Client: The target is Immunity protein 22 from Bacillales: MEREGYVSLWVGEFDSQEKLDDYLDIEFTEDGDALLSEFEKDFSIEYDDIDFREAVYFKQPPATFQETLKGFSYDDIITTRFTGQYAKDLPHIFNTVVLLYNFKYDGGSALAKGGANQLRYIGGVCYR

The starting minibinder is: GLTEEDYKRLRKAEEQYMRAARRVESLRIMGLERLAKNAEKFVSKTYANYMRLLEKYAKKAAQ

The two are predicted to dock like this:
């Protein structure tokens, strides 16, 4: 649901930047209506402002979770809060981070169904 | 001429493009160039969608 000042975190593994781009891709109908990406479909997200979505793929992931969050909006604040609240919930290996700002995901800890590509919802924090 | 629904779709497409463009500008002002570069991909898609609808409806209005 929309929640100003909140950010929801997913992490996962993708084979390439192109595969992540395809997963997050927004298509438009002939009449110009936006079709949700596979990401929003997999997690049943009906959020219209997808431009508040930030994502990164690492061909060589940084050594720490904190380094993976550098460069995201409000990175100092969210790095501290995600580390403090969710460090033990992170999978051992991941190369992809997706953040959805001003949105509180209230589904369970569902993994996206898919072959070689998947995202796992970790949790959310306030960023202001 | 254009229907009310046609106008609503044009306004929505324009707003999507403008929000995407403002996001890229905001990211660059904040010095977040990598994120800005990735966000430009969505600007390109929304711009193409808006331009396509604008051309489609300009032709419809001329008929």
């Amino acid at each position: 649901m929309e929640r100003e000042g909140y950010v929801s975190l997913w992490v996962g593994e993708f084979d390439s930047q192109e595969k992540l781009d395809d997963y997050l891709d927004i298509e438009f109908t002939e009449d110009g209506d936006a079709l949700l990406s596979e990401f929003e479909k997999d997690f049943s997200i009906e959020y219209d402002d997808i431009d508040f979505r930030e994502a990164v793929y690492f061909k060589q992931p940084p050594a720490t979770f904190q380094e993976t969050l550098k460069g995201f909006s409000y990175d100092d604040i969210i790095t501290t809060r995600f580390t403090g609240q969710y460090a033990k919930d992170l999978p051992h290996i991941f190369n992809t981070v997706v953040l959805l700002y001003n949105f509180k995901y209230d589904g369970g800890s569902a993994l996206a169904k898919g072959g070689a590509n998947q995202l796992r919802y970790i949790g959310g924090v306030c960023y202001r | 001429g254009l229907t009310e629904e046609d106008y609503k779709r044009l306004r929505k497409a324009e707003e999507q493009y403008m929000r995407a463009a403002r996001r890229v500008e905001s990211l660059r002002i904040m010095g977040l160039e990598r994120l800005a570069k990735n966000a430009e991909k969505f600007v390109s898609k929304t711009y193409a969608n808006y331009m396509r609808l604008l051309e489609k409806y300009a032709k419809k209005a001329a008929q």

Consultant: Every structure and change in binding described here is predicted, not measured.

Client: Is the binder mutant with Asn49→Phe and Tyr57→Glu worth pursuing?

Consultant: No, it is predicted to bind worse. In the binder's second helix, Asn49 rests on target Phe28 and hydrogen-bonds to the target's Gly32 backbone, while Tyr57 grazes target Asp31. Phenylalanine cannot make that bond, but the mutant has no reliable pose to confirm a cause.

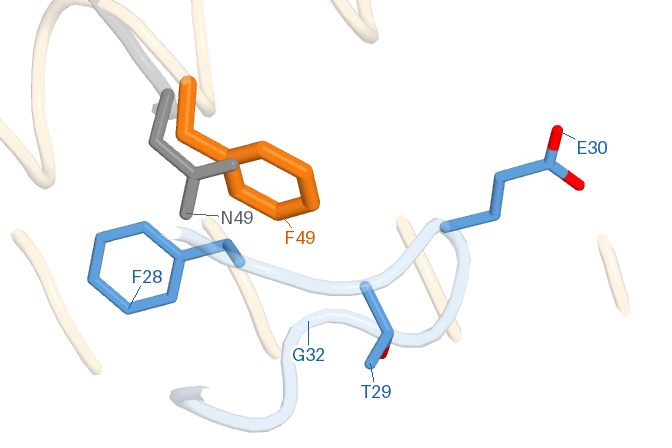
Asn49→Phe near target Phe28 and Gly32, with the old side chain gray, the new orange and target residues blue. Here and below, any dashes link polar atoms that lie close in one sampled model; the discussion ignores those that don't recur across predictions.

Client: How do Leu27→Phe, Leu32→His and Arg34→Tyr compare with the start?

Consultant: They probably outperform it by far, and this becomes the working design. Second-helix Tyr34 lies against target Val56 and Phe58, which arginine only brushed, suggesting that a ring suits this hydrophobic patch. First-helix Phe27 settles on target Glu54, and loop residue His32 keeps the contact with target Gly71. The replacements share the credit.

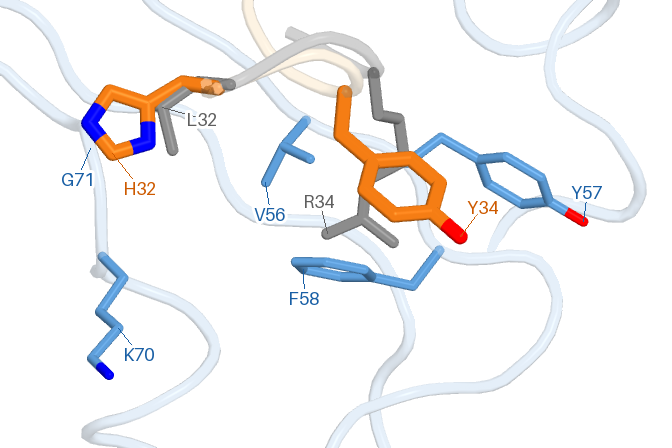
Arg34→Tyr and Leu32→His near target Val56, Phe58 and Gly71, with the old binder overlaid on the new pose.

Client: Is binding lower or higher after Arg9→Asp and Gln16→Phe?

Consultant: Lower, as modelled. On the first helix, Phe16 gains contact with target Phe28 and Ile50, but Asp9 puts a negative charge beside target Asp31. Repulsion may outweigh the added packing.

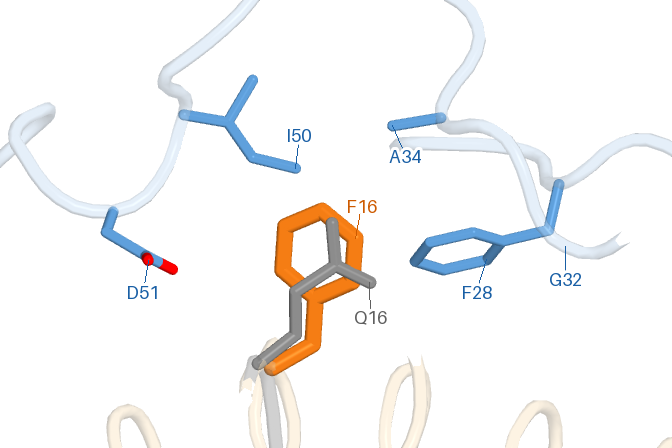
Gln16→Phe near target Phe28 and Ile50.

Client: After Arg9→Lys and Asn49→Tyr, does it bind more or less avidly?

Consultant: Far less avidly, the prediction suggests. Arg9 and Asn49 lean on target Asp31 and Phe28 respectively. Lysine keeps the charge, making the bulky tyrosine a suspect, though no trustworthy pose emerges.

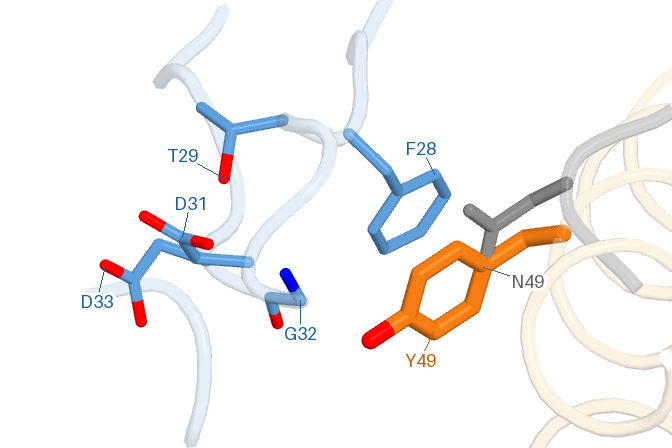
Asn49→Tyr near target Phe28 and Gly32.

Client: Do Arg9→Asn, His32→Leu and Tyr34→Arg strengthen or weaken the complex?

Consultant: They are predicted to weaken it. Asn9 still meets target Asp31, but Leu32 only skims target Gly71 and Arg34 loses target Phe58. Undoing two earlier replacements plausibly loosens this end of the interface.

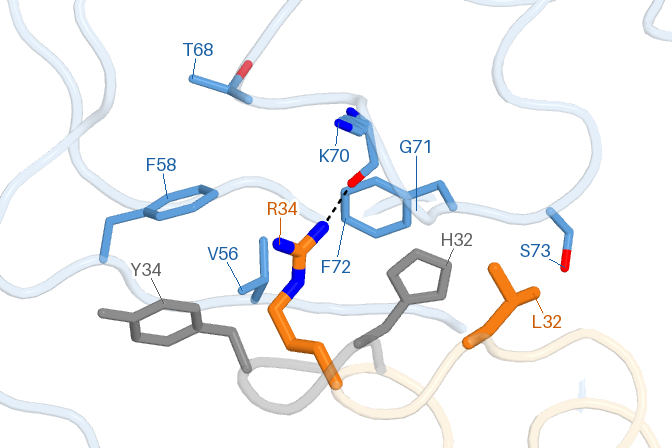
Tyr34→Arg and His32→Leu near target Val56, Phe58 and Gly71.

Client: Does the mutant with Arg9→Asn, Arg19→Lys and Phe42→Ile bind more tightly than the working design?

Consultant: No, predicted binding is essentially unchanged, so it is not kept. Asn9 stays against target Asp31, and first-helix Lys19 preserves the salt bridge to target Asp51. Second-helix Ile42 has less contact with target Ile50, a loss apparently tolerated here.

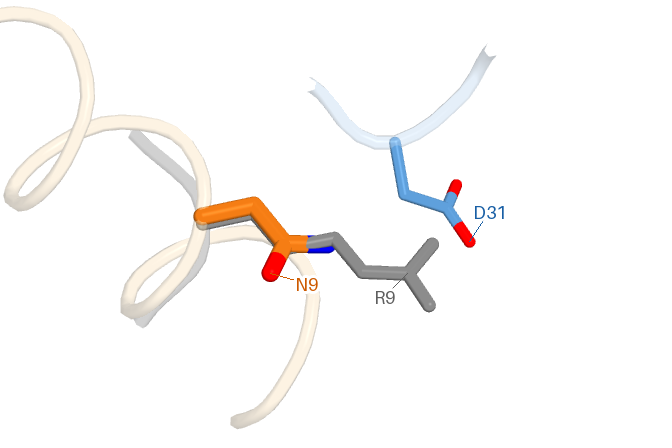
Arg9→Asn beside target Asp31.

Client: Are Arg9→Glu, Arg19→Ile and Phe42→Val worth pursuing?

Consultant: No, computed binding is worse. Glu9 brings like charge near target Asp31, Ile19 forfeits the salt bridge to target Asp51, and Val42 scarcely reaches target Ile50. The charge changes seem ill suited to this acidic surface.

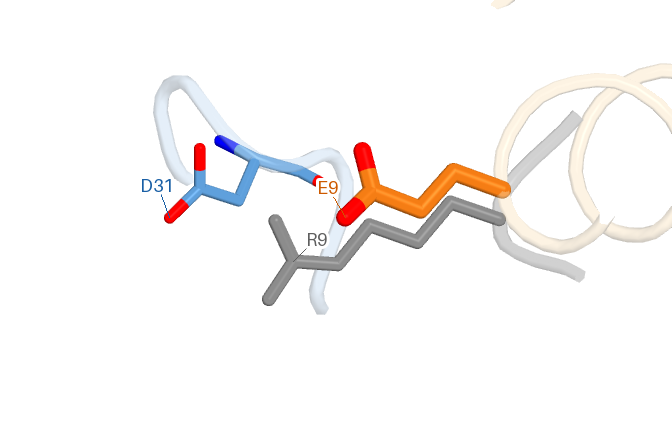
Arg9→Glu beside target Asp31.

Client: How do Arg9→Leu, Asn38→Leu and Thr46→Val fare against the working design?

Consultant: They probably underperform it badly. Second-helix Asn38 hydrogen-bonds to the target's Gln17 and Ala55 backbone, which leucine's side chain cannot do. Arg9 and Thr46 touch target Asp31 and Phe28 respectively. With no dependable mutant pose, the cause stays uncertain.

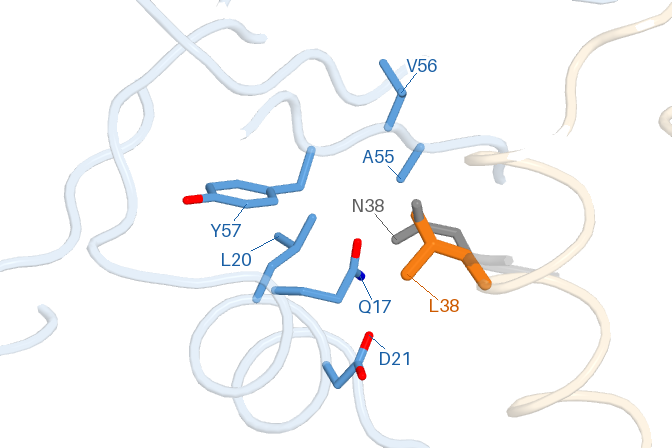
Asn38→Leu near target Gln17 and Ala55, with the mutant overlaid on the earlier pose.

Client: Is binding lower or higher with Arg9→Asn, Gln16→Glu and Tyr34→Arg?

Consultant: Lower, by prediction. Asn9 eases off target Asp31, and Glu16 adds negative charge where glutamine brushed target Asp51. Arg34 retains target Val56 and Phe58 here, so the contacts offer no clear explanation.

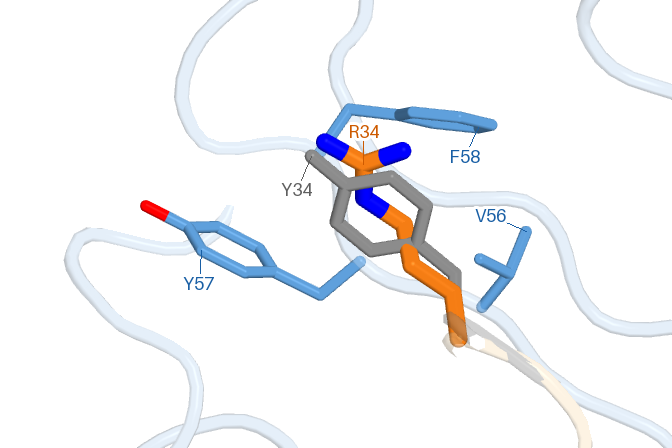
Tyr34→Arg near target Val56 and Phe58.

Client: After Arg9→Lys, Gln16→Tyr and Lys56→His, is binding more or less avid?

Consultant: Much less avid, in the model. Lys9 pairs with target Asp31 and Tyr16 meets target Phe28. However, His56, late in the second helix, loses lysine's salt bridge to target Asp31 and hydrogen bond to the target's Glu30 backbone, which may cost more.

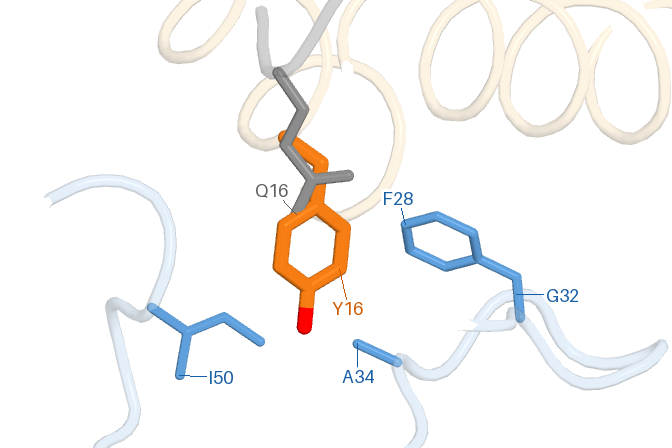
Gln16→Tyr near target Phe28 and Ile50.

Client: Do Leu35→His, Lys45→Arg and Arg52→Val strengthen or weaken the complex?

Consultant: They weaken the modelled complex greatly. All lie in the second helix. His35 loses leucine's hydrophobic contact with target Val56, Arg45 keeps the salt bridge to target Asp25 but not Glu27, and short Val52 gives up arginine's hold on target Thr29 and Glu30. Any of these could contribute.

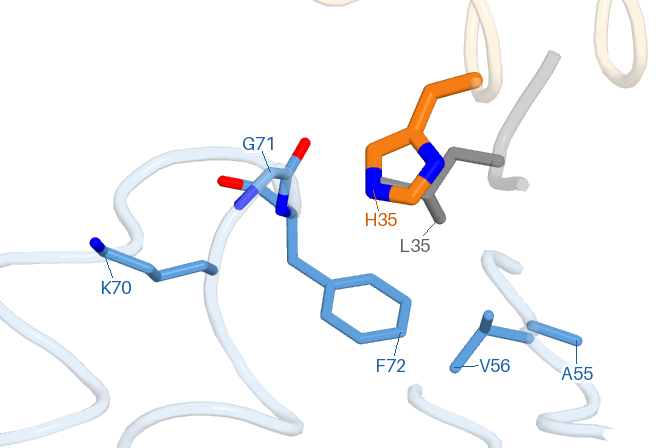
Leu35→His near target Val56, Gly71 and Phe72.

Client: Does the mutant with Lys41→Glu and Leu53→Val bind more tightly?

Consultant: No, predicted binding is far weaker. Second-helix Lys41 lies against target Asp21, so glutamate there sets two negative charges together. Position 53 only grazes the target either way, leaving repulsion the likelier cause.

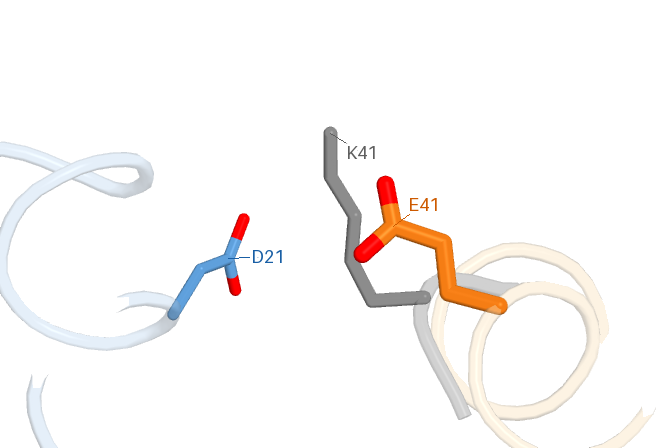
Lys41→Glu beside target Asp21.

Client: Is combining Gln16→Arg, His32→Leu and Thr46→Ala worthwhile?

Consultant: No, it is expected to bind far worse. Arg16 reaches target Phe28, but little Ala46 nearly lets go of that ring, and Leu32 slackens against target Gly71. Binder Tyr34 also loses target Phe58, suggesting a widespread loss of packing.

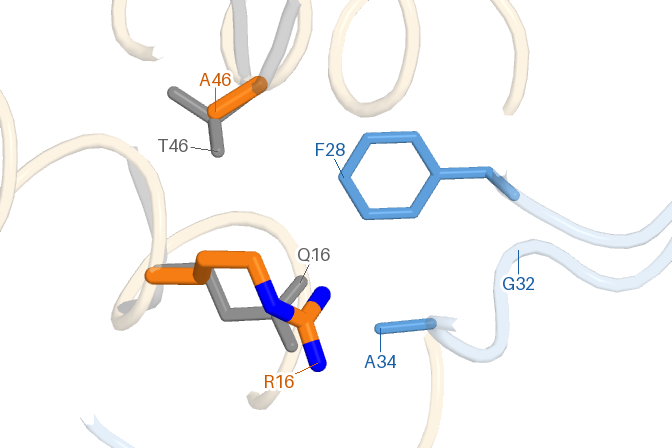
Gln16→Arg and Thr46→Ala near target Phe28, with the old binder overlaid on the new pose.

Client: How do His32→Asn, Tyr34→Phe and Leu35→Ser compare with the working design?

Consultant: They probably underperform it. The pose shifts, with Asn32 hydrogen-bonding to target Gly71 and Ser73, and Ser35 to target Glu54. These bonds apparently cannot repay the packing lost between position 35 and target Val56, Gly71 and Phe72, and between position 34 and target Phe58.

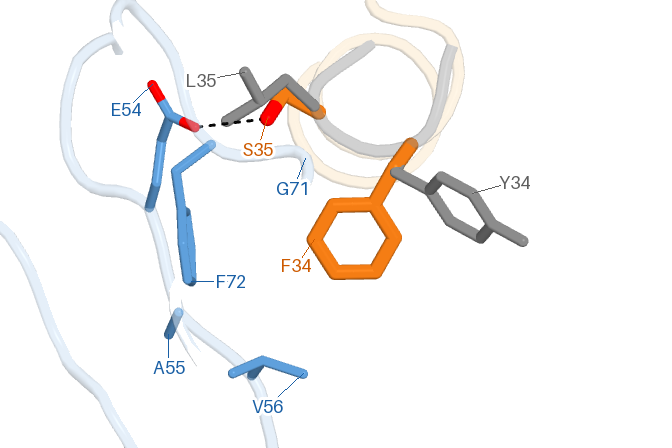
Leu35→Ser and Tyr34→Phe near target Glu54, Val56 and Phe72, with the old binder overlaid on the new pose.

Client: Is binding lower or higher after Asn38→Tyr and Asn49→Arg?

Consultant: Far lower, as computed. Tyr38 trades hydrogen bonds to target Gln17 and Ala55 for one to target Arg53. Arg49 keeps target Phe28 and bonds to target Gly32, but binder Arg52 loses its bonds to the target backbone. The larger side chains may disturb the fit.

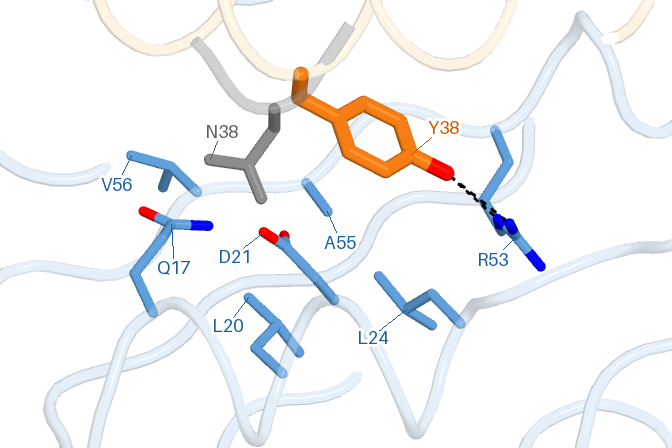
Asn38→Tyr near target Gln17, Leu24, Arg53 and Ala55.

Client: With Arg23→Tyr, Leu35→Trp and Lys45→Tyr, does it bind more or less avidly?

Consultant: Far less avidly, by prediction, and no convincing pose appears. Tyr45 cannot reproduce lysine's salt bridges to target Asp25 and Glu27, and Trp35 may crowd target Val56 and Phe72. First-helix Arg23, which bonds to the target's Asp51 backbone, is also gone.

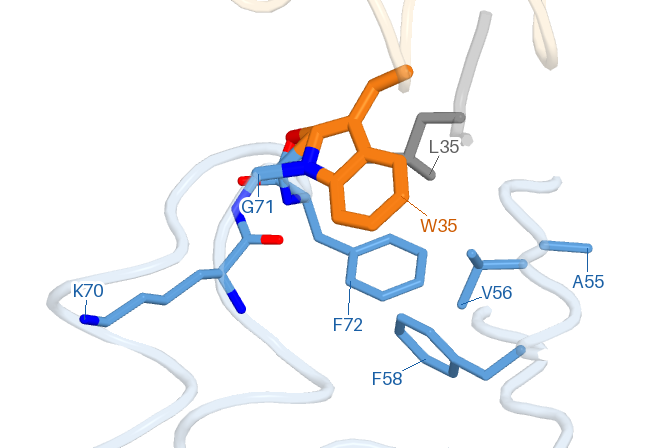
Leu35→Trp near target Val56, Gly71 and Phe72.

Client: Do Arg19→Lys, Phe42→Lys and Asn49→Val strengthen or weaken the complex?

Consultant: They are predicted to weaken it sharply. In a shifted pose, Lys42 leaves target Ile50 and pairs with target Asp51, Lys19 has no stable partner, and Val49 touches target Phe28 and Glu30. Placing a charge at a hydrophobic contact may drive the rearrangement.

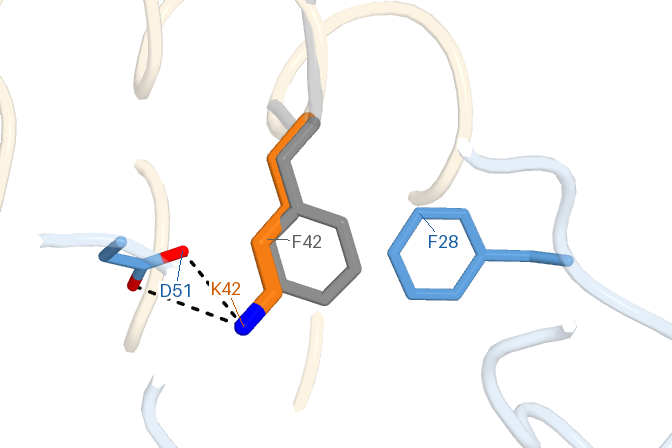
Phe42→Lys near target Phe28 and Asp51, with the old binder overlaid on the new pose.

Client: Does the mutant with Asn38→Trp and Thr46→Tyr bind more tightly?

Consultant: No, modelled binding is weaker. Tyr46 stays on target Phe28. Trp38 spreads over target Leu24, Arg53, Glu54 and Ala55 but lacks asparagine's hydrogen bonds, suggesting that bulk is a poor substitute for them.

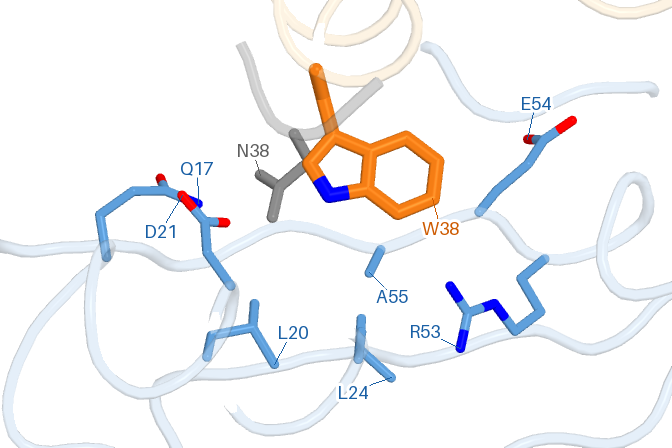
Asn38→Trp near target Leu24, Arg53, Glu54 and Ala55.

Client: Are Phe42→Ile and Arg52→Met worth pursuing?

Consultant: Yes, predicted binding is better, and this becomes the working design. Ile42 nestles against target Ile50 and now Arg53 too. Met52 gives up arginine's bonds to the target backbone but, unlike valine, still lies along target Glu30. Binder Gln16 also gains hydrogen bonds to target Asp48 and Asp51. A better overall fit may explain it, though neither replacement is tested alone.

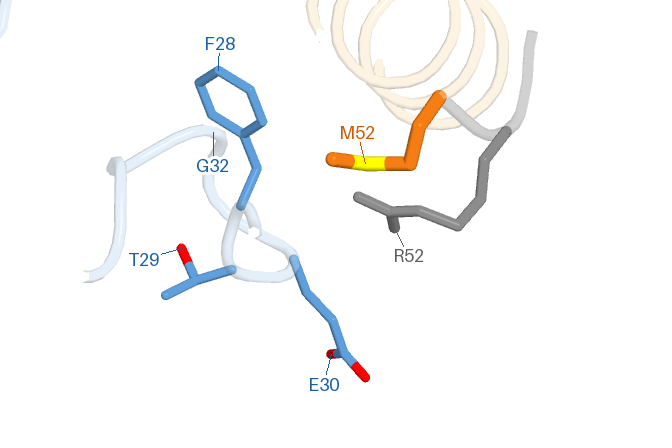
Arg52→Met near target Thr29 and Glu30.

Client: Which design is best overall?

Consultant: The one carrying Leu27→Phe, Leu32→His, Arg34→Tyr, Phe42→Ile and Arg52→Met, which has a confidently modelled interface and is predicted to bind far better than the start: GLTEEDYKRLRKAEEQYMRAARRVESFRIMGHEYLAKNAEKIVSKTYANYMMLLEKYAKKAAQ

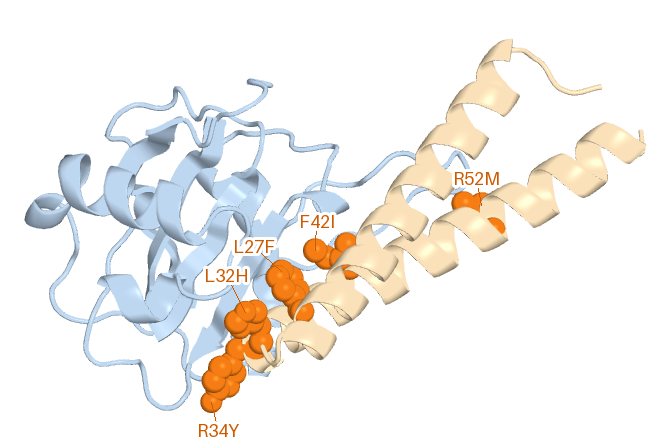
The final complex, with the target pale blue, the binder pale orange and side chains that differ from the start as orange spheres.

Client: What does this target want from a binder?

Consultant: The predictions favor positive charges facing its acids: Lys41 at target Asp21, Lys45 at target Asp25 and Glu27, Lys56 at target Asp31, and Arg19 and Arg23 at target Asp51 and Glu54. They favor packing from Tyr34 and Leu35 over target Val56, Phe58 and Phe72, supported by Phe27, His32, Ile42 and Met52. Modest polar side chains suit binder positions 16, 38, 46 and 49, notably the hydrogen-bonding Asn38.

They disfavor acids at binder positions 9 and 41, lysine at 42, polar or oversized residues at 35, and bulk at 38 and 49. Because the replacements always come in groups, each preference remains an inference.